# Designing a minibinder for a nucleotidyltransferase domain protein

Our target is a nucleotidyltransferase domain-containing protein from a candidate division Zixibacteria bacterium.

Target sequence: MKTKGQNPKLLDEIVRCIAEAVHPERIILFGSRVRDKSRPDSDYDLVVVYDGPYSKRELDLKIRRLFRPPEFSLDLFILSSTEMERFKHVANTLEREVSENGIVLYG

Starting binder sequence: MKLTERQKRRIYRLLRKLRRLTGYPIIFDPDDPEDVRQALKNYKEYLEDESPPAYYIIREMEKALQ

Backbone model:
Amino acid sequence: MKTKGQNPKLLDEIVRCIAEAVHPERIILFGSRVRDKSRPDSDYDLVVVYDGPYSKRELDLKIRRLFRPPEFSLDLFILSSTEMERFKHVANTLEREVSENGIVLYG
Amino acid sequence: MKLTERQKRRIYRLLRKLRRLTGYPIIFDPDDPEDVRQALKNYKEYLEDESPPAYYIIREMEKALQ
């Protein structure tokens, strides 16, 4: 069975595909460092920092379509640079967690 | 004061509903009631302009903490 976040070839491919398709500001891996790895979550927890013209819903659908049929489970969160800056110091936010503990994979 | 196991289960159930509705996870330590209360305050700020269903779920979580 594949292990979550521990298949570096697949993760690198996922990141490359997203970056080429939507040109985000950053892609950040989280969850594996700030959540119990034994919890039943997706295979990958990614934040995509995006300031382009697609809405968050449009971008989410566009990214998920890149990986059909999926051989992994992807938990995707789309944030703007403005949201990252606004909340990166606010307790209990995803923005702070990824700013402090996330692994930047692109950007 | 510590949360009971019943309170934790209700909080997690409501959080799953809210996450499905909004797509945004709340990060907190479930064994620290002050962290949970702070998380709800910060989440309300994040959702300030959200729909009534999200606001209703937040109010139910607040009741579960009392």
């Amino acid at each position: 069975m594949k292990t979550k976040g521990q298949n570096p070839k697949l993760l690198d491919e996922i990141v490359r595909c997203i970056a080429e398709a939507v040109h985000p500001e950053r892609i950040i891996l989280f969850g594996s460092r700030v959540r119990d790895k034994s919890r039943p979550d997706s295979d990958y927890d990614l934040v995509v920092v995006y300031d382009g013209p697609y809405s968050k819903r449009e971008l989410d659908l566009k990214i998920r379509r890149l990986f059909r049929p999926p051989e992994f489970s992807l938990d995707l969160f789309i944030l703007s640079s403005t949201e990252m800056e606004r909340f990166k110091h606010v307790a209990n936010t995803l923005e702070r967690e990824v700013s402090e503990n996330g692994i930047v994979l692109y950007g | 004061m510590k949360l009971t196991e019943r309170q934790k289960r209700r909080i997690y159930r409501l959080l799953r509903k809210l996450r499905r509705l909004t797509g945004y996870p709340i990060i907190f330590d479930p064994d620290d009631p002050e962290d949970v209360r702070q998380a709800l305050k910060n989440y309300k700020e994040y959702l300030e302009d959200e729909s009534p269903p999200a606001y209703y779920i937040i109010r139910e979580m607040e009741k579960a903490l009392q």

Every structure and binding outcome here comes from computational prediction, and none has been measured.

## The binder's loop and flanking helices

We begin by altering the binder with I26V in the loop and D35N in helix 2. Its predicted grip on the target is thereby loosened. The changes trim a hydrophobic side chain and remove a negative charge, but neither the starting design nor this variant can be placed reliably on the target, so we have no contacts to explain the result.

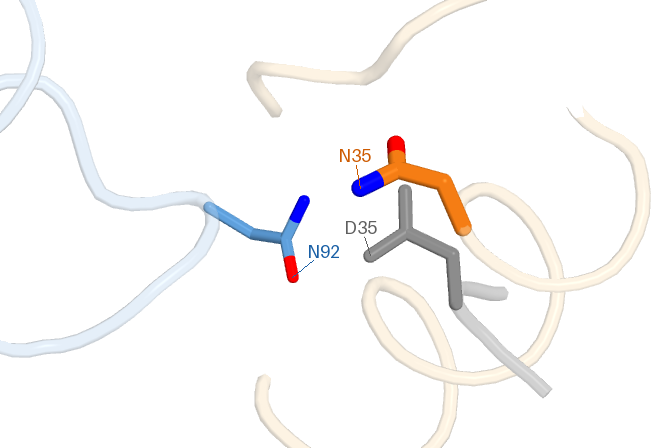
A close-up of D35N with target N92, showing the old side chain in gray, the new one in orange and the target in blue. These views use one predicted model apiece and draw its polar contacts as dashes; only those that persist from model to model count as bonds in the text.

G23N, in the loop of the starting design, leaves the binder's predicted hold tighter. Now we have a pose to look at. Binder N23 hydrogen bonds to the backbone of target L76 and rests against target F77, both in a strand. Glycine has no side chain to offer, whereas asparagine's short amide suits an exposed strand backbone, and this plausibly anchors the loop. We carry G23N forward.

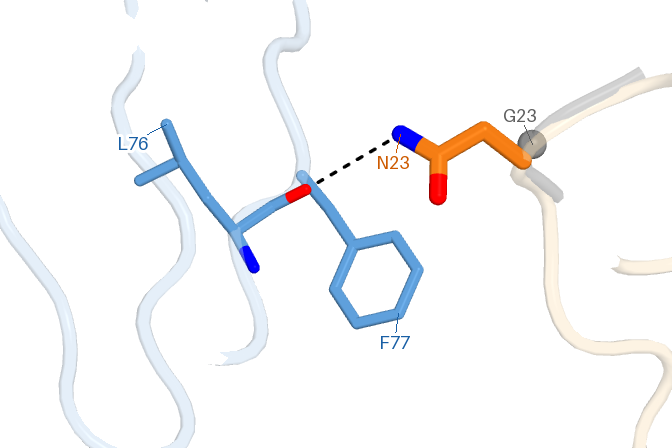
G23N with target L76 and F77.

According to the prediction, the variant with L15F in helix 1 and Y24F in the loop binds far worse than the best design so far. It no longer has a dependable pose. Binder L15 only grazed target D36 and S38, but Y24 lay against target L94 and E95, hydrogen bonding to the backbone of L94 and to E95. Phenylalanine keeps the ring and lacks the hydroxyl, so that loss is a likely cause, though the bulkier residue at 15 may contribute.

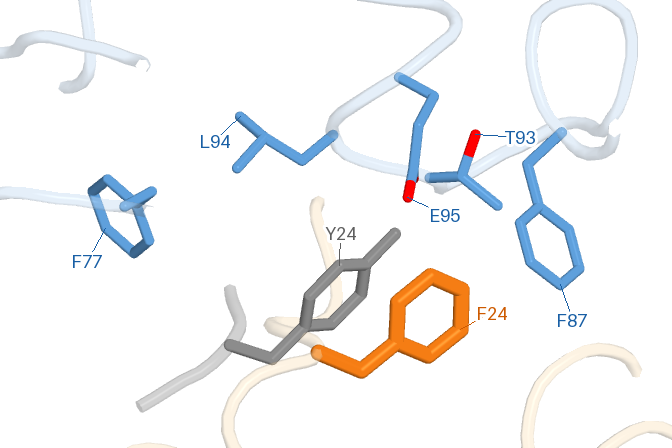
Y24F with target F77, F87, T93, L94 and E95.

After Y12R in helix 1 and P30L in the loop, predicted binding improves. Binder position 12 trades a glancing touch with target D36 for one with S38, and L30 brushes both, where proline had no lasting contact. Such faint contacts hardly explain the gain, and we cannot divide the credit. Both changes stay.

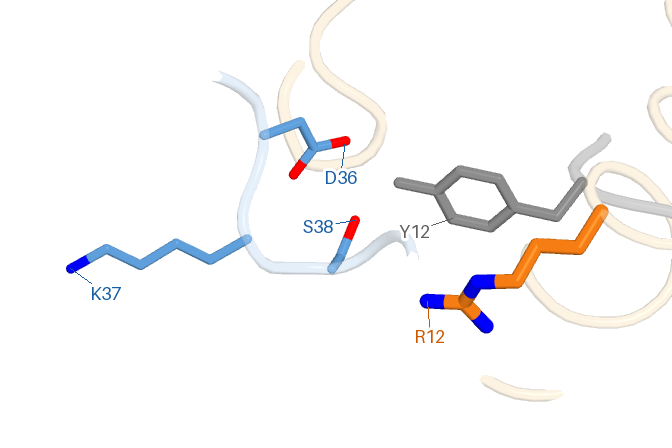
Y12R with target D36, K37 and S38.

Now we alter the binder by L15M alone, and its modelled grip stays about as it was. In this background neither leucine nor methionine stays in touch with the target, which fits an uneventful exchange of similar hydrophobic residues. We keep leucine.

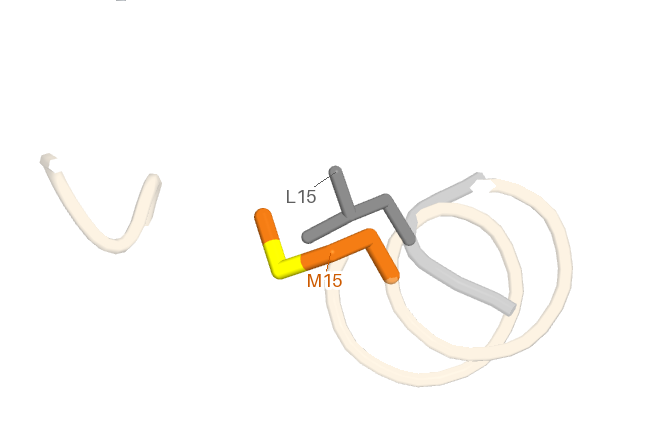
L15M, with no target residue close enough to draw.

## Around the target's F77, F87 and E95

Y46I, in helix 2, leaves the predicted hold looser than in the best design so far. Binder Y46 lay against target F87 and E95 and hydrogen bonded to E95. Isoleucine still meets F87 and picks up T93, but it cannot supply that bond.

The pose also shifts. Binder N42 gains contact with target V90, and Y43 with N92, while R19 leaves target F77, and N42 and the I27 backbone each give up a hydrogen bond to N92. I infer that this site favors a ring with a polar tip over grease alone. Y46 stays.

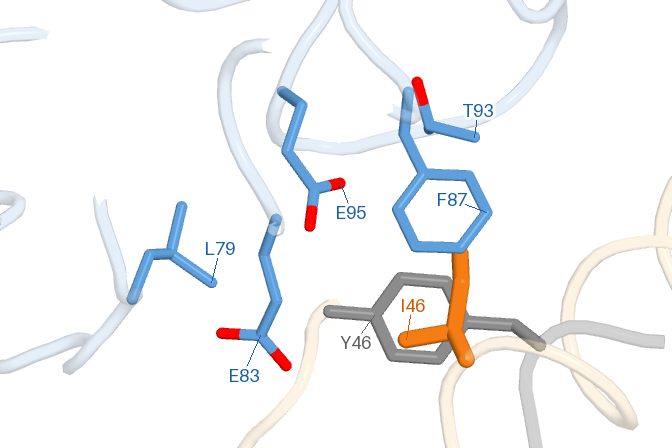
Y46I with target L79, E83, F87, T93 and E95.

The Y24R variant is predicted to bind worse than the best design so far. Arginine forms salt bridges with target E83 and E95, and binder Y46 picks up a hydrogen bond to the backbone of target L94. But position 24 loses its own packing and backbone bond at L94, and its positive charge sits near target K56. Pairing with the acids apparently does not make up for the tyrosine's fit, so we keep Y24.

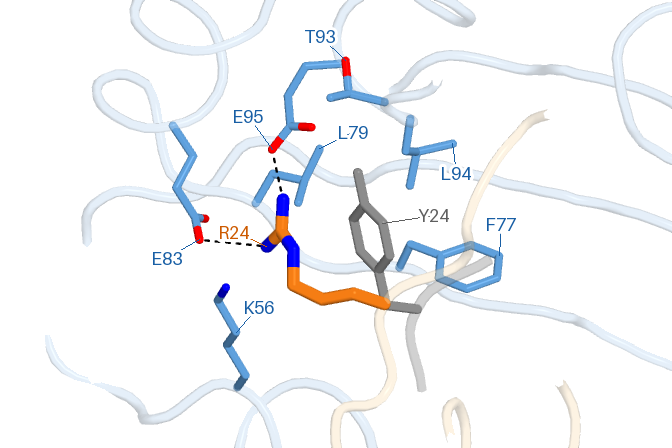
Y24R with target K56, F77, L79, E83, T93, L94 and E95.

With N23Q and Y24W together, computed binding deteriorates sharply, and the binder's placement becomes uncertain. Glutamine lengthens the side chain that reached the backbone of target L76. Tryptophan puts a larger ring, with no hydroxyl, where tyrosine met target L94 and E95. Either could spoil a close fit, and we take neither.

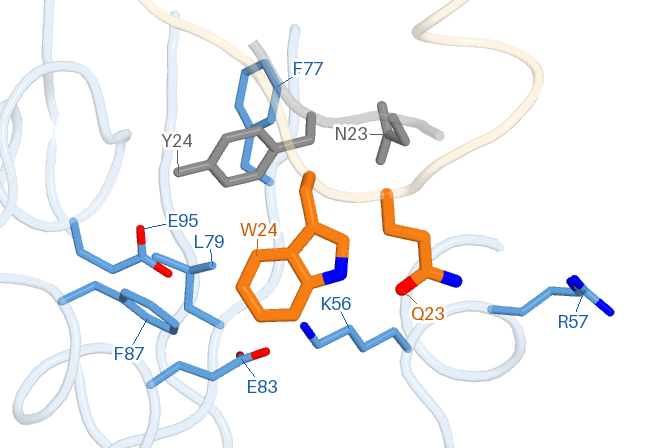
Y24W and N23Q with target K56, R57, F77, L79, E83, F87 and E95.

## The binder's loop and helix 2 near the target's N92

We next alter the binder's loop by N23F and I27Y. Its predicted grip is greatly loosened, and no reliable pose emerges. Phenylalanine cannot make the side-chain hydrogen bond to target L76. Binder I27 had nestled against target N92 and hydrogen bonded to it through its backbone, an arrangement that a large ring might disturb. We cannot separate the effects, and we drop both changes.

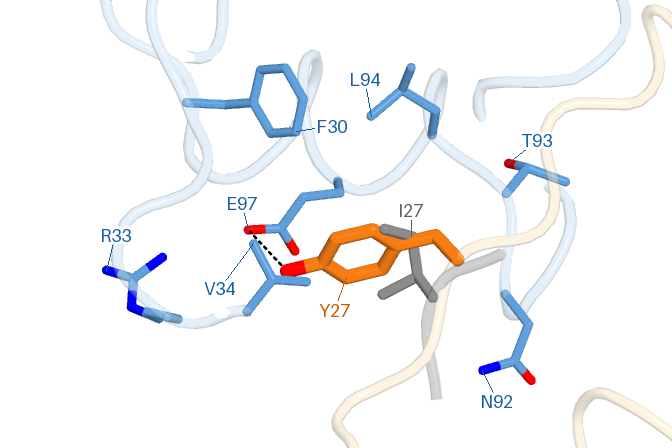
I27Y with target F30, R33, V34, N92, T93, L94 and E97.

Y43H, in helix 2, leaves the modelled hold about as it was. The tyrosine had no persistent target contact, while histidine hydrogen bonds to the backbone of target N92 and leans on T93. Elsewhere, binder E48 loses its salt bridge to target R86. These may offset each other, and a new hydrogen bond need not mean a better design. We retain Y43.

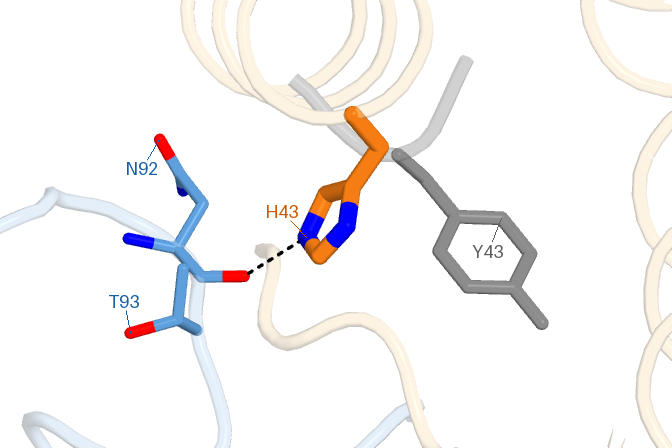
Y43H with target N92 and T93.

## The binder's helices and loop together

According to the prediction, the variant with E45P in helix 2 and I57V in helix 3 binds far worse than the best design so far. Neither original residue held a contact with the target, yet the pose becomes unreliable. Proline lacks the backbone NH that a helix needs, so it may distort helix 2 right beside binder Y46. That is an inference, and I57V could also matter. Both are set aside.

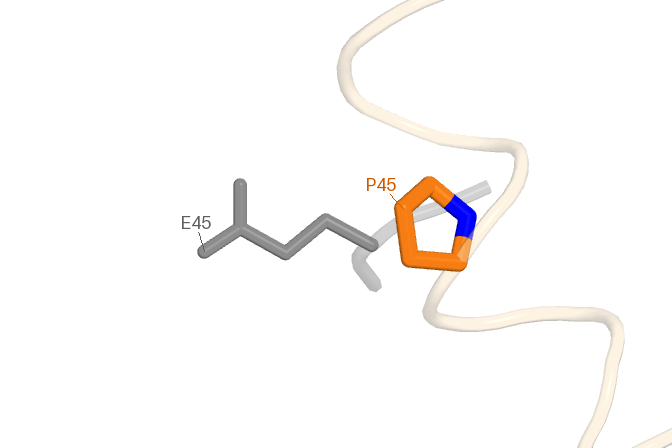
E45P, with the variant laid onto the earlier design's pose and no target residue close enough to draw.

After N23F in the loop and E48D in helix 2, predicted binding deteriorates greatly. Binder F23 settles against target R57, giving up both the bond to L76 and the contact with F77. The shorter D48 no longer bridges to target R86. As the pose shifts, binder Y46 leaves target F87, and I27 gains contact with E97 but loses its backbone-to-backbone bond with N92. Losing the anchor at 23 is a plausible cause, though E48D clouds the comparison. We keep neither.

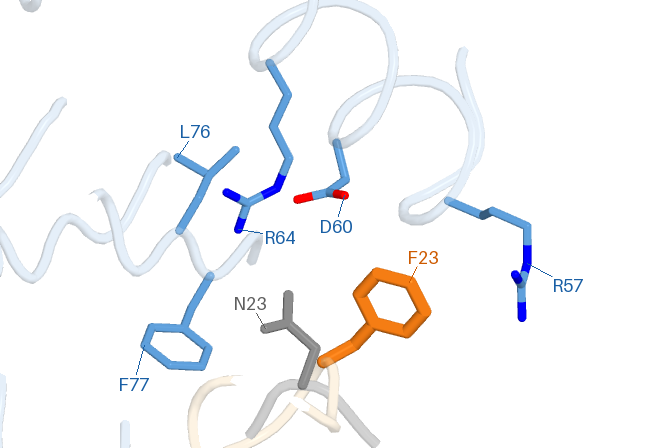
N23F with target R57, D60, R64, L76 and F77.

The binder is now altered by F28V in the loop and Q38S in helix 2, and its expected grip is essentially unchanged. Position 28 is marginal either way, brushing target D36 and N92 before and only N92 after. Serine at 38 turns a faint touch with N92 into a hydrogen bond. The binder's A39 backbone also bonds to N92, and I27 reaches target E97. These additions bring no clear advantage, so we leave both changes behind.

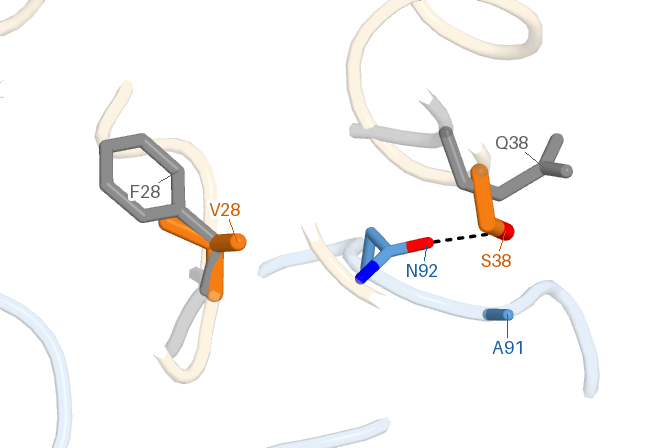
Q38S and F28V with target A91 and N92.

Y24T with Y46I leaves the predicted hold far looser than in the best design so far. Both tyrosines had hydrogen bonded to target E95, and neither replacement does. Threonine has a hydroxyl but seems too short, merely grazing target L79 and L94, while I46 keeps only F87.

The pose moves, and binder N23 loses its bond to target L76. Binder R12 and E50 form salt bridges with target D36 and R86, the latter replacing the bridge from E48, and Y43 meets target T93. None of this appears to compensate, so both tyrosines stay.

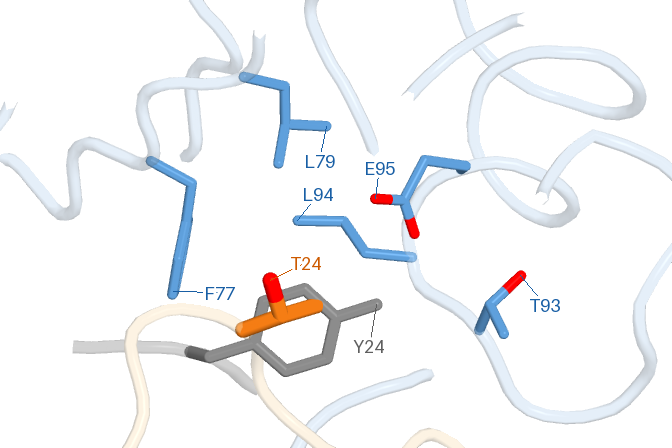
Y24T with target F77, L79, T93, L94 and E95.

The variant with L47W in helix 2 and E60K in helix 3 is predicted to bind better than the best design so far. Neither position keeps contact with the target, before or after, but their neighbors rearrange. Binder Q38 and Y43 gain hydrogen bonds to target N92, and N42 moves against V90. Meanwhile N42 loses its bond to N92, I27 loses its backbone-to-backbone bond there, and E48 parts from target R86. The effect looks indirect, perhaps through how the helices sit together, and we cannot assign it to either change. We carry both forward.

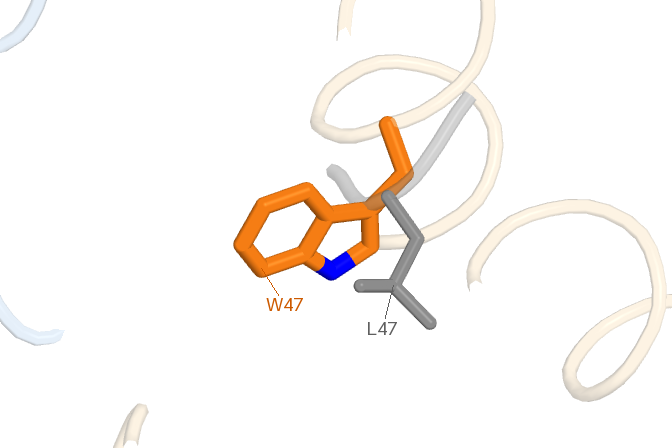
L47W, with no target residue close enough to draw.

After L15M in helix 1 and E48R in helix 2, computed binding improves. The old and new residues all lack lasting target contacts, so the interface does not explain this. L15M alone made little difference earlier, which hints at E48R, but the background has since changed. We keep both.

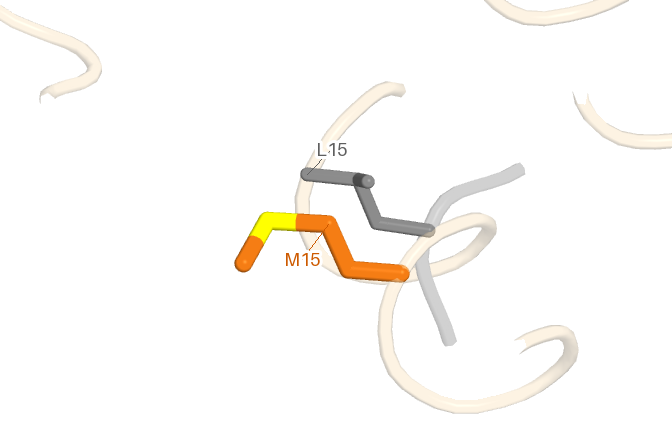
L15M, with no target residue near enough to be shown.

We alter the binder's loop by Y24L and I27A. Its predicted grip is greatly loosened, with no trustworthy pose left. Binder Y24 had been lying against target L79, L94 and E95, with hydrogen bonds to L94 and E95, and leucine offers neither ring nor hydroxyl. Alanine removes most of the I27 side chain that rested against target N92. Both losses could matter, and neither change stays.

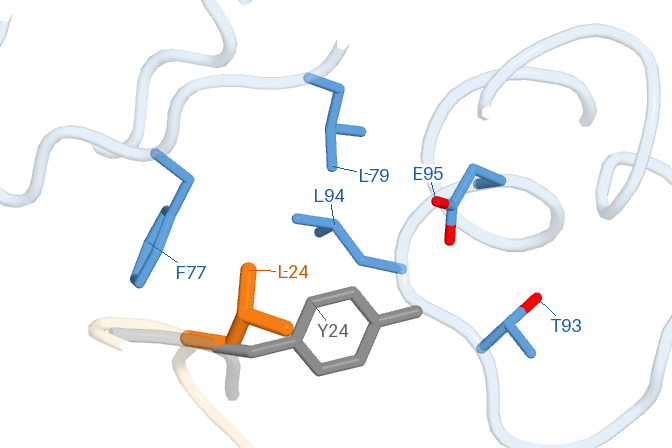
Y24L, with the variant laid onto the earlier design's pose, beside target F77, L79, T93, L94 and E95.

N23G in the loop with Y43H in helix 2 leaves the modelled hold far looser than in the best design so far. Glycine loses the hydrogen bond to target L76 and only skims F77. Histidine keeps the bond that Y43 now makes to the backbone of target N92, but loses the packing there. Binder R19 gains a salt bridge to target D75. Since G23N helped alone and Y43H was neutral alone, I suspect mainly position 23, although both comparisons used earlier backgrounds. We discard the pair.

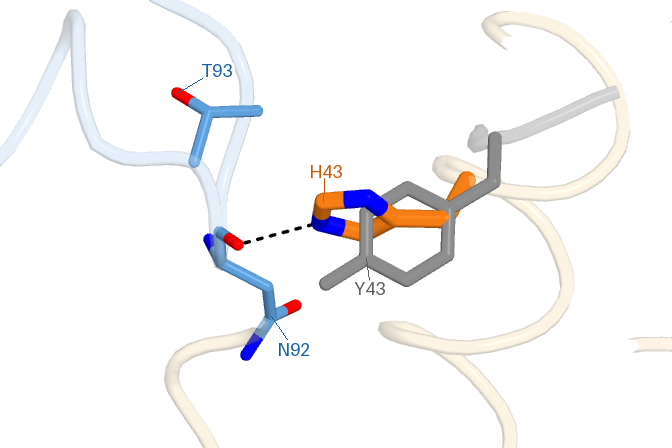
Y43H with target N92 and T93.

## The whole interface

The best design overall carries Y12R, L15M, G23N, P30L, L47W, E48R and E60K. It is predicted to bind far better than the starting design, with a confidently modelled interface.

Final binder sequence: MKLTERQKRRIRRLMRKLRRLTNYPIIFDLDDPEDVRQALKNYKEYWRDESPPAYYIIRKMEKALQ

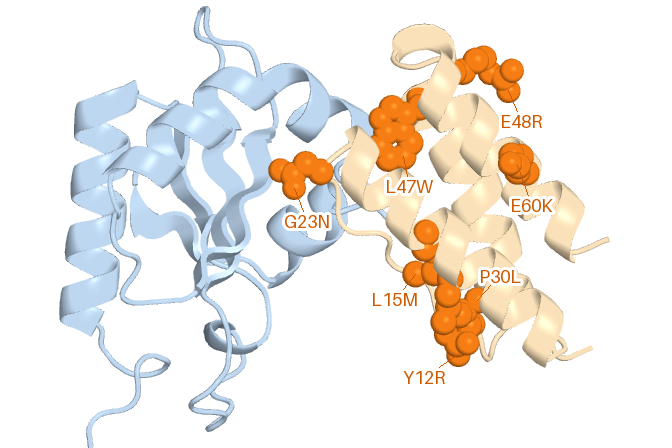
The final complex, with the target in pale blue, the binder in pale orange and side chains that differ from the start as orange spheres.

So what does this target want? The predictions favor a short amide, asparagine, at binder position 23 to reach the backbone of target L76, with binder R19 and P25 covering F77 beside it. They favor tyrosine at 24, packed among target L79, L94 and E95 and hydrogen bonding to the last two. They favor another tyrosine at 46, against target F87 and bonded to E95. Each tyrosine, replaced alone, gives weaker predicted binding.

At the target's V90 to N92 loop, the favored design sets hydrophobic I27 and small A39 against N92. Its polar D35, Q38, N42 and Y43 supply hydrogen bonds to A91 or N92. Positions 38 and 43 tolerated other polar side chains in earlier backgrounds, and the other helix 2 roles rest mainly on the modelled structure.

The predictions argue against replacing N23, Y24 or Y46 and, less cleanly because those changes came in pairs, against resizing I27 or putting proline in helix 2. They give little reason to chase extra salt bridges or hydrogen bonds at the expense of those anchors. With the anchors in place, changes away from the contact surface are worth trying, since several of the predicted gains arise there.